# Fitting a minibinder to a PadR family regulator

One tyrosine stands out at this binding site: it sits in a helix of the target, and side chains from all three helices of the starting binder gather around it. The target is a PadR family transcriptional regulator from Nonomuraea, possibly a single domain of it, and the binder has 63 residues.

Target: MSSIRIFILGALHERGSMHGHQLKLLAEQEHVDLWTDITVGGLYGAIKRLATEGLIEEARVERDGAYPQRRVWAITGEGRVVLSSLRLDGLREIVFRADPFDLAVTRLDPDNLEVLPDVIGARLGSLRAMLADHDVHMNAVTRYLSRSEVLVLKHRAARLRTEIAWHEELAEQLPQIIADERTKKDTP

Starting binder: SSSDREEMLEILREQFPDYSEEEIHFLLFSMAVYYLQFGSGFDDYLRLVAASSEEDEEEEEEE

The two are predicted to dock like this:
Amino acid sequence: MSSIRIFILGALHERGSMHGHQLKLLAEQEHVDLWTDITVGGLYGAIKRLATEGLIEEARVERDGAYPQRRVWAITGEGRVVLSSLRLDGLREIVFRADPFDLAVTRLDPDNLEVLPDVIGARLGSLRAMLADHDVHMNAVTRYLSRSEVLVLKHRAARLRTEIAWHEELAEQLPQIIADERTKKDTP
Amino acid sequence: SSSDREEMLEILREQFPDYSEEEIHFLLFSMAVYYLQFGSGFDDYLRLVAASSEEDEEEEEEE
Repeated sequence: MSSIRIFILGALHERGSMHGHQLKLLAEQEHVDLWTDITVGGLYGAIKRLATEGLIEEARVERDGAYPQRRVWAITGEGRVVLSSLRLDGLREIVFRADPFDLAVTRLDPDNLEVLPDVIGARLGSLRAMLADHDVHMNAVTRYLSRSEVLVLKHRAARLRTEIAWHEELAEQLPQIIADERTKKDTP
Repeated sequence: SSSDREEMLEILREQFPDYSEEEIHFLLFSMAVYYLQFGSGFDDYLRLVAASSEEDEEEEEEE
């Protein structure tokens, strides 16, 4: 949400002006969807909203031979002020989003409990594989990165370790969870 | 290290002379994330990014 606004305003601030298509290509080249909550598909909607808010403005409409007209966007003075504020807000915000798995595991189908050991085992296997891949490649990249960038990558690993530890506890308690669910089924 | 980072930044500046310094630094971090996720080498990633930029220049050449 605020990430996509920072991305758009930041890019326009650096270059002065850009086509919406150039912003899309920049987001794709930087693979922002791999490490941020930005979706490339949401980019044009965010541009429209920023324009409505007066943070960017149409610099001019260009037409290049047979191509459709392309709008050129530029950041406004208010946009530059808001960009500075958004960067600070990004540092202040604590993100603690709900995990859809929590609902799924607290609303189990009592007629299908037998799948749980395999499902939880597969989740744990996937999480462990993700961490192992991360750790194997970490040394190859850290020599190219700033201190804050290295810490962000370590943050990803720390989150995976926490998820793994929680899933290990879930797996350990699974027999008791199943027994509890069967008791609920027997007392409608 | 600092010298490894600067060598890579210079390579990226040469490949993308129209990018700002901030854009070059973001690209370097994105390369690291890509490598961590897919296990491809930096040379492979640089070729992918360079090919994409050539397509952009051909389609949206700015004067």

That tyrosine is the target's Y144. Nearby, the binder's second helix lies against hydrophobic target residues such as W35, V141 and L153, while its third extends past the target's Q29. Every structure and outcome here comes from computation, not measurement. Each variant is built on the best design so far and compared with it.

## V49T and E60D

In the binder's third helix, V49 grazes the target's Q29, and E60 forms a salt bridge with the target's R70. Predicted binding holds with V49T and E60D, and neither is kept. T49 settles against Q29, while the shorter D60 gives up R70 and only brushes the target's H19 and H21. The binder's D56 gains a hydrogen bond with H21, so gains and losses may cancel.

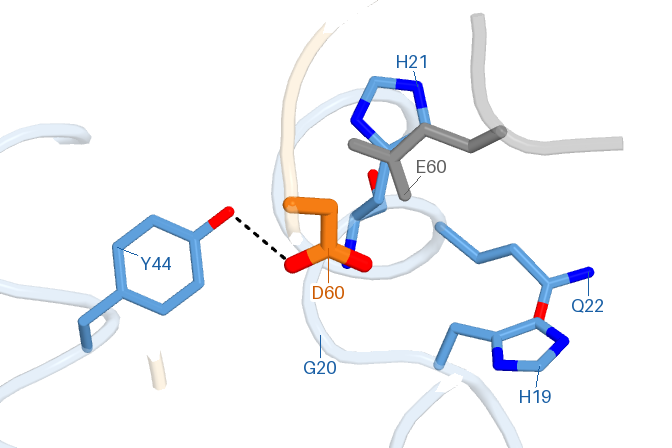
E60D near the target's H19, H21 and Q22, with the old binder overlaid on the new pose, the old side chain gray, the new one orange and target residues blue. In every panel, a dashed line is a polar contact in that particular model; a bond that most other predictions lack is treated as absent in the text.

## F26R

The binder's F26, in the second helix, rests against the target's E30. Per the model, F26R probably enhances recognition of the target, and it is carried forward. R26 forms a salt bridge with the target's E14. A positive charge plausibly suits this acidic patch better than an aromatic ring, especially with the binder's own E22 close to E14. The gain comes despite losses elsewhere, including the hydrogen bond from the binder's S53 to the target's Q29.

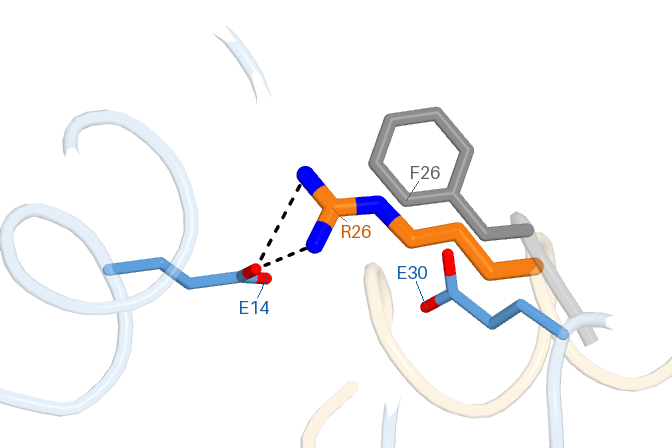
F26R with the target's E14 and E30.

## E63Q

E63, the binder's last residue, has no lasting contact with the target. The thing to know about E63Q is that it is expected to leave the interaction alone, so E63 stays. Q63 does lie against the target's R70, but a contact at a presumably mobile chain end may be worth little.

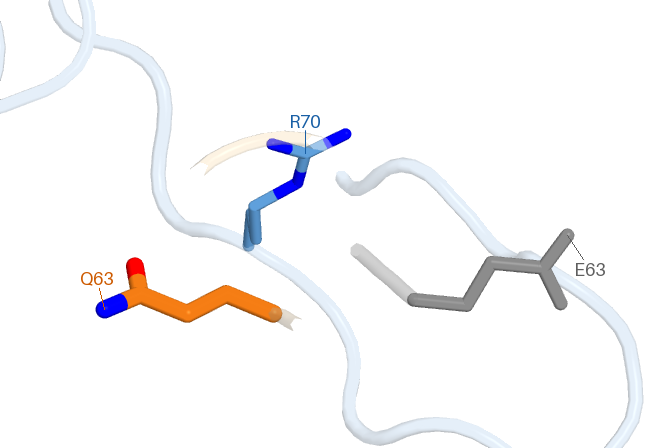
E63Q beside the target's R70, with the old binder overlaid on the new pose.

## V33I

V33, in the binder's second helix, packs against the target's L34 and W35. Versus the best design so far, V33I is predicted to bind about equally well and is not adopted. Isoleucine touches the same residues, while the binder's L36 slips off the target's M138. The extra carbon seems to fit without adding anything useful.

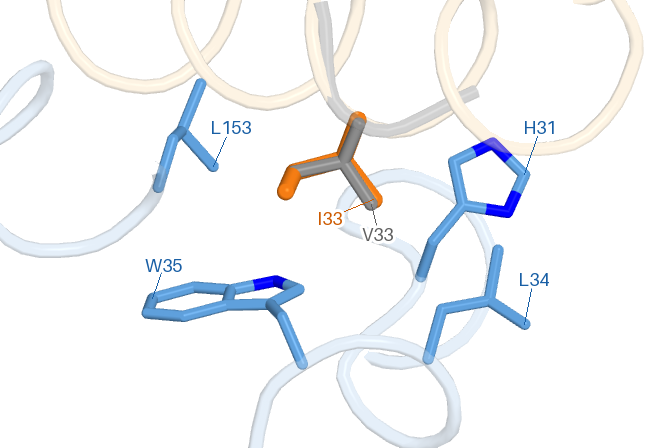
V33I among the target's H31, L34, W35 and L153.

## Y35V

Further along that helix, the binder's Y35 covers the target's H137, A140 and V141, with a backbone hydrogen bond to H137. In the Y35V variant, modelled recognition of the target is about equal to that of the best design so far, and Y35 remains. Valine retains only V141, but the neighboring L36 regains the target's H134. That may compensate, or the ring may matter less than its reach suggests.

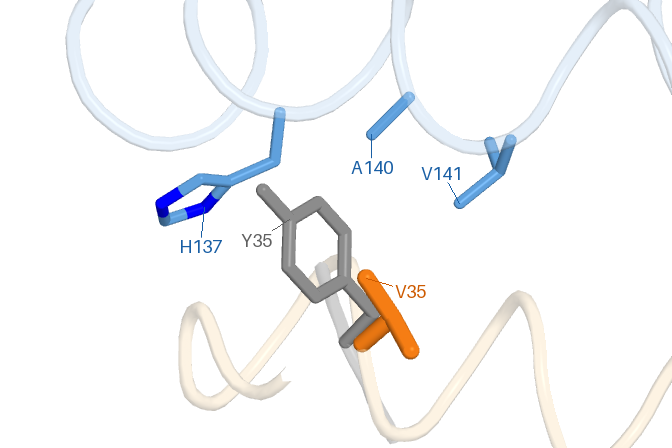
Y35V with the target's H137, A140 and V141.

## R5Q and Y19N

R5, in the binder's first helix, hydrogen-bonds to the backbone of the target's Y144, lies along Y144, L145 and S146, and forms a salt bridge with E149. The binder's loop residue Y19 hydrogen-bonds to the target's Q29. Computed binding holds with R5Q and Y19N, which are set aside. Both hydrogen bonds survive, and Q5 still touches Y144. The lost salt bridge appears dispensable, at least in this pair.

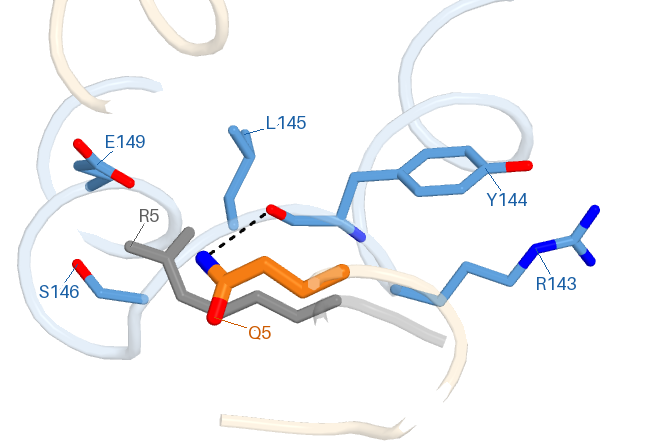
R5Q alongside the target's R143, Y144, L145, S146 and E149.

## E22Y and F42Y

The binder's E22, in the second helix, sits against the like-charged target residue E14. F42, in the third, packs on the target's V141 and Y144. Per the model, E22Y with F42Y probably impairs recognition, and both are dropped. Y22 still touches E14 without the repulsion, while Y42 keeps Y144 but loses V141. A hydroxyl may be unwelcome on that hydrophobic surface, though either substitution could be responsible.

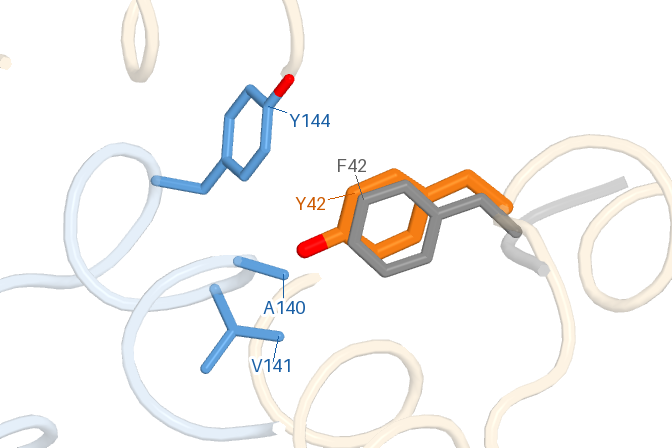
F42Y with the target's A140, V141 and Y144.

## D4F

D4, in the binder's first helix, touches the target's R143 and Y144 and forms a salt bridge with R143. D4F is predicted to leave the interaction much as it is, so D4 stays. Phenylalanine lies against the same residues, and its broader surface may roughly repay the lost charge pairing.

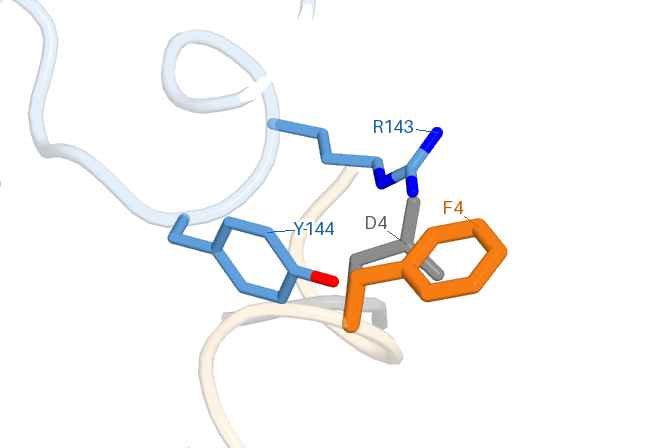
D4F beside the target's R143 and Y144.

## S52Q and S53N

In the binder's third helix, S52 only skims the target's L25, and S53 now has no consistent partner. Versus the best design so far, the variant with S52Q and S53N is predicted to bind better, and both are kept. Q52 packs against L25, and both new amides hydrogen-bond to the target's Q29, while the binder's Y19 lets go of it. The longer polar side chains probably span a gap that serine bridges poorly, though their separate shares are unknown.

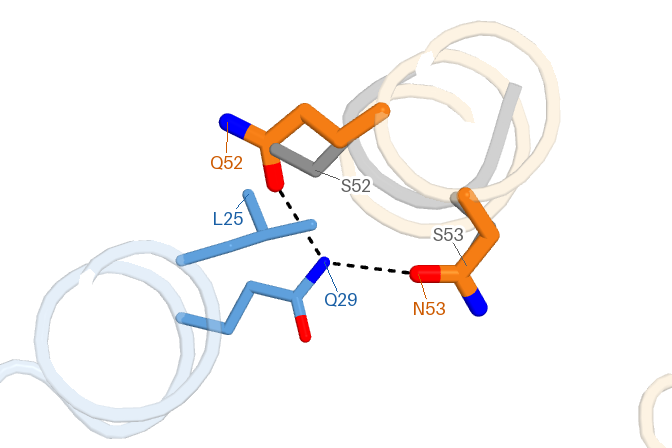
S52Q and S53N with the target's L25 and Q29.

## Y34H

The binder's Y34, in the second helix, leans on the target's H31, a loop residue. In the Y34H variant, computed recognition improves on the best design so far, and the substitution is retained. H34 preserves the packing and adds a hydrogen bond to H31, and the binder's V33 now touches H31 too. The smaller ring likely puts a nitrogen where its partner can use it.

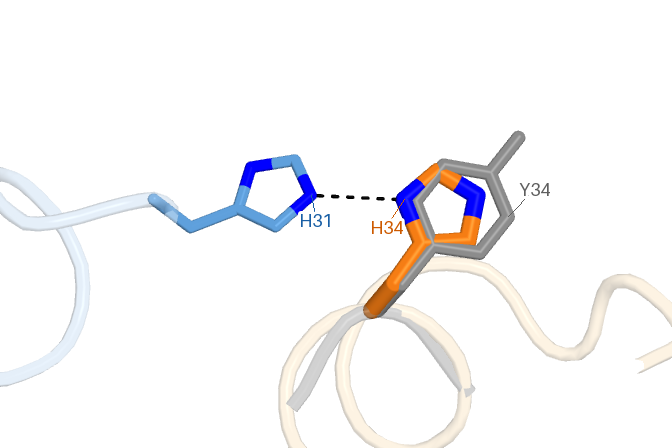
Y34H next to the target's H31.

## F29Q

F29, in the binder's second helix, nestles among the target's W35, E149 and L153. Predicted binding worsens sharply with F29Q, so F29 stays. The glutamine still touches W35 and even hydrogen-bonds to E149, but it loses L153, and the binder's L36 loses the target's M138. A new hydrogen bond apparently cannot replace a ring filling a largely hydrophobic recess.

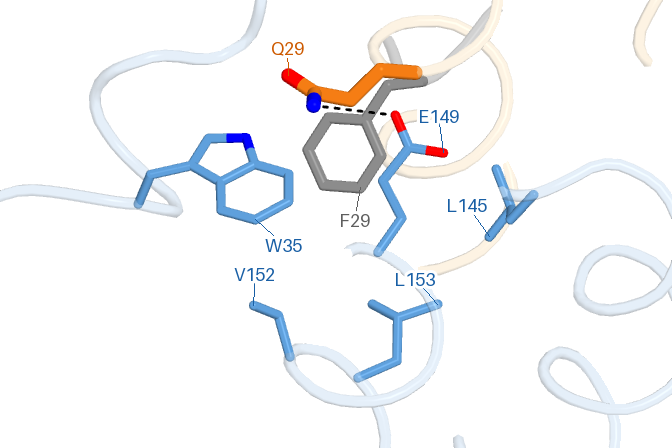
F29Q among the target's W35, L145, E149, V152 and L153.

## D56L and E60L

Late in the binder's third helix, D56 hydrogen-bonds to the target's H21 and touches L25, while E60 now rests on the target's H19. Per the model, D56L with E60L probably enhances recognition, and both are carried forward. L56 spreads over H21, Q22 and L25, and L60 covers H19 and Q22. Even polar residues offer ring faces and carbon chains to pack against, and burying these may outweigh the lost hydrogen bond. The gain belongs to the pair.

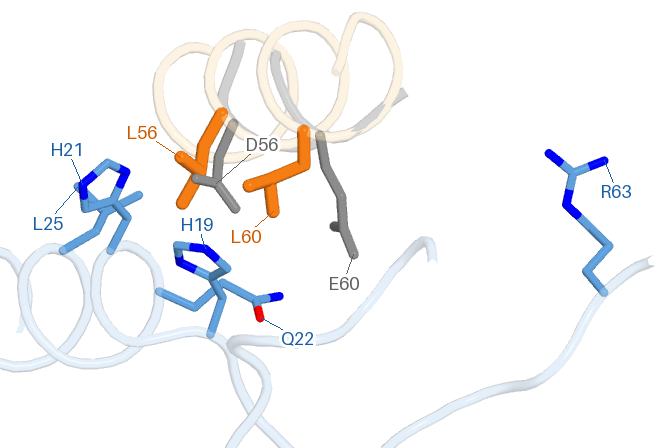
D56L and E60L with the target's H19, H21, Q22 and L25.

## E23R and N53L

The binder's E23, in the second helix, forms a salt bridge with the target's R15, and N53 hydrogen-bonds to the target's Q29. The thing to know about E23R with N53L is that it greatly weakens the modelled interaction, and neither is kept. R23 sets a positive charge against R15, while L53 finds no stable partner. Both the repulsion and the missing hydrogen bond could contribute, in unknown proportions.

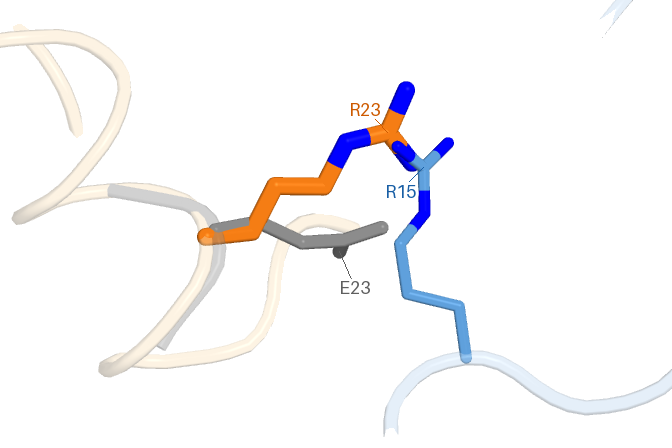
E23R beside the target's R15.

## L28F

L28, in the binder's second helix, is among the residues packed around the target's Y144. Versus the best design so far, L28F is expected to bind worse, and leucine remains. F28 still meets Y144, but the binder's R5 loses touch with the target's L145 and S146. The larger ring may crowd an already well-filled space and displace its neighbors.

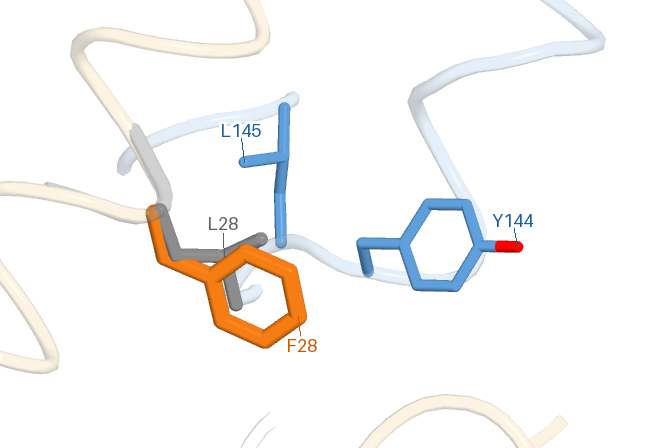
L28F with the target's Y144 and L145.

## Q37F and E63Q

Q37, in the binder's second helix, touches the target's L34, while the terminal E63 has no dependable contact. With Q37F and E63Q, predicted recognition is improved over the best design so far, and both are adopted. F37 keeps L34 and extends to the target's R156, the binder's L36 regains the target's H134, and Q63 merely grazes R70. E63Q alone made little difference earlier, which hints at the new ring as the cause, although Q37F is not tested by itself.

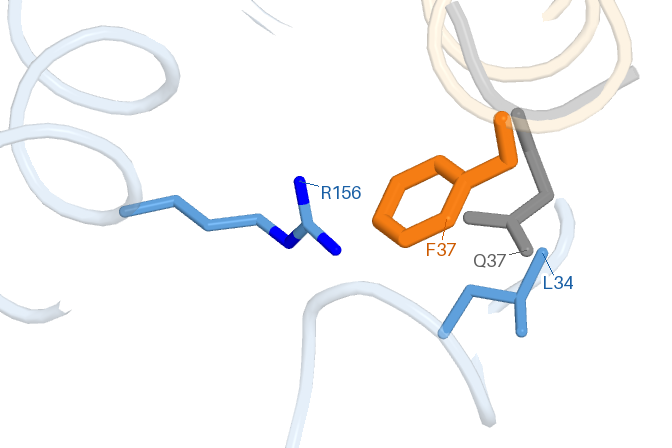
Q37F with the target's L34 and R156.

## S1W and Q52M

The binder's first residue, S1, makes a backbone-to-backbone hydrogen bond with the target's R143. Q52 packs on the target's L25 and hydrogen-bonds to Q29. Computed binding worsens with S1W and Q52M, and both are discarded. W1 makes no lasting contact, though the binder's S2 takes over bonding to R143. M52 touches Q29 without a hydrogen bond, N53 loses its bond too, and L56 leaves H21 and L25. The third helix seems to loosen, but the substitutions cannot be judged separately.

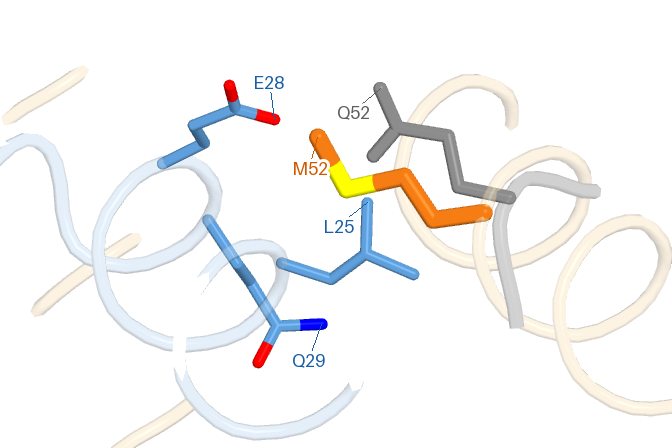
Q52M near the target's L25, E28 and Q29.

## What this target wants from a binder

The best design overall carries F26R, Y34H, Q37F, S52Q, S53N, D56L, E60L and E63Q. It is predicted to bind far better than the starting design, and its modelled interface is a confident one.

Final binder: SSSDREEMLEILREQFPDYSEEEIHRLLFSMAVHYLFFGSGFDDYLRLVAAQNEELEEELEEQ

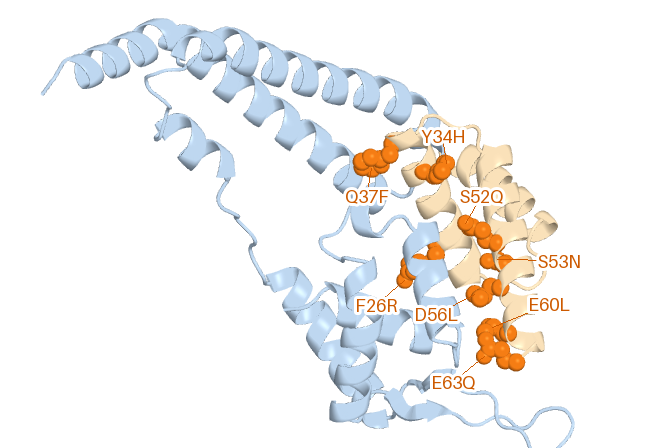
The final complex, with the target pale blue, the binder pale orange and side chains that differ from the start as orange spheres.

The predictions favor a hydrophobic center on the binder's second helix. Phenylalanine at 29, against the target's W35 and L153, has the clearest support, and leucine suits 28 better than phenylalanine beside the target's Y144. The binder's A32, L36 and F42 extend this surface, though none is varied alone, and F37 appears in a favored pair.

Around that center, the predictions favor matched polar partners: arginine at 26 for the target's E14 and histidine at 34 for its H31. Paired substitutions also support glutamate at 23 for the target's R15, amides at 52 and 53 for its Q29, and leucines at 56 and 60 over its H19, H21, Q22 and L25. Binder positions 4, 33, 35 and 63 tolerate the alternatives tried.

The predictions argue against a polar replacement for the binder's F29 and extra bulk at 28. With less certainty, they also disfavor a positive charge facing the target's R15, hydrophobic replacements for the amides facing its Q29, and tyrosines placed together at binder positions 22 and 42.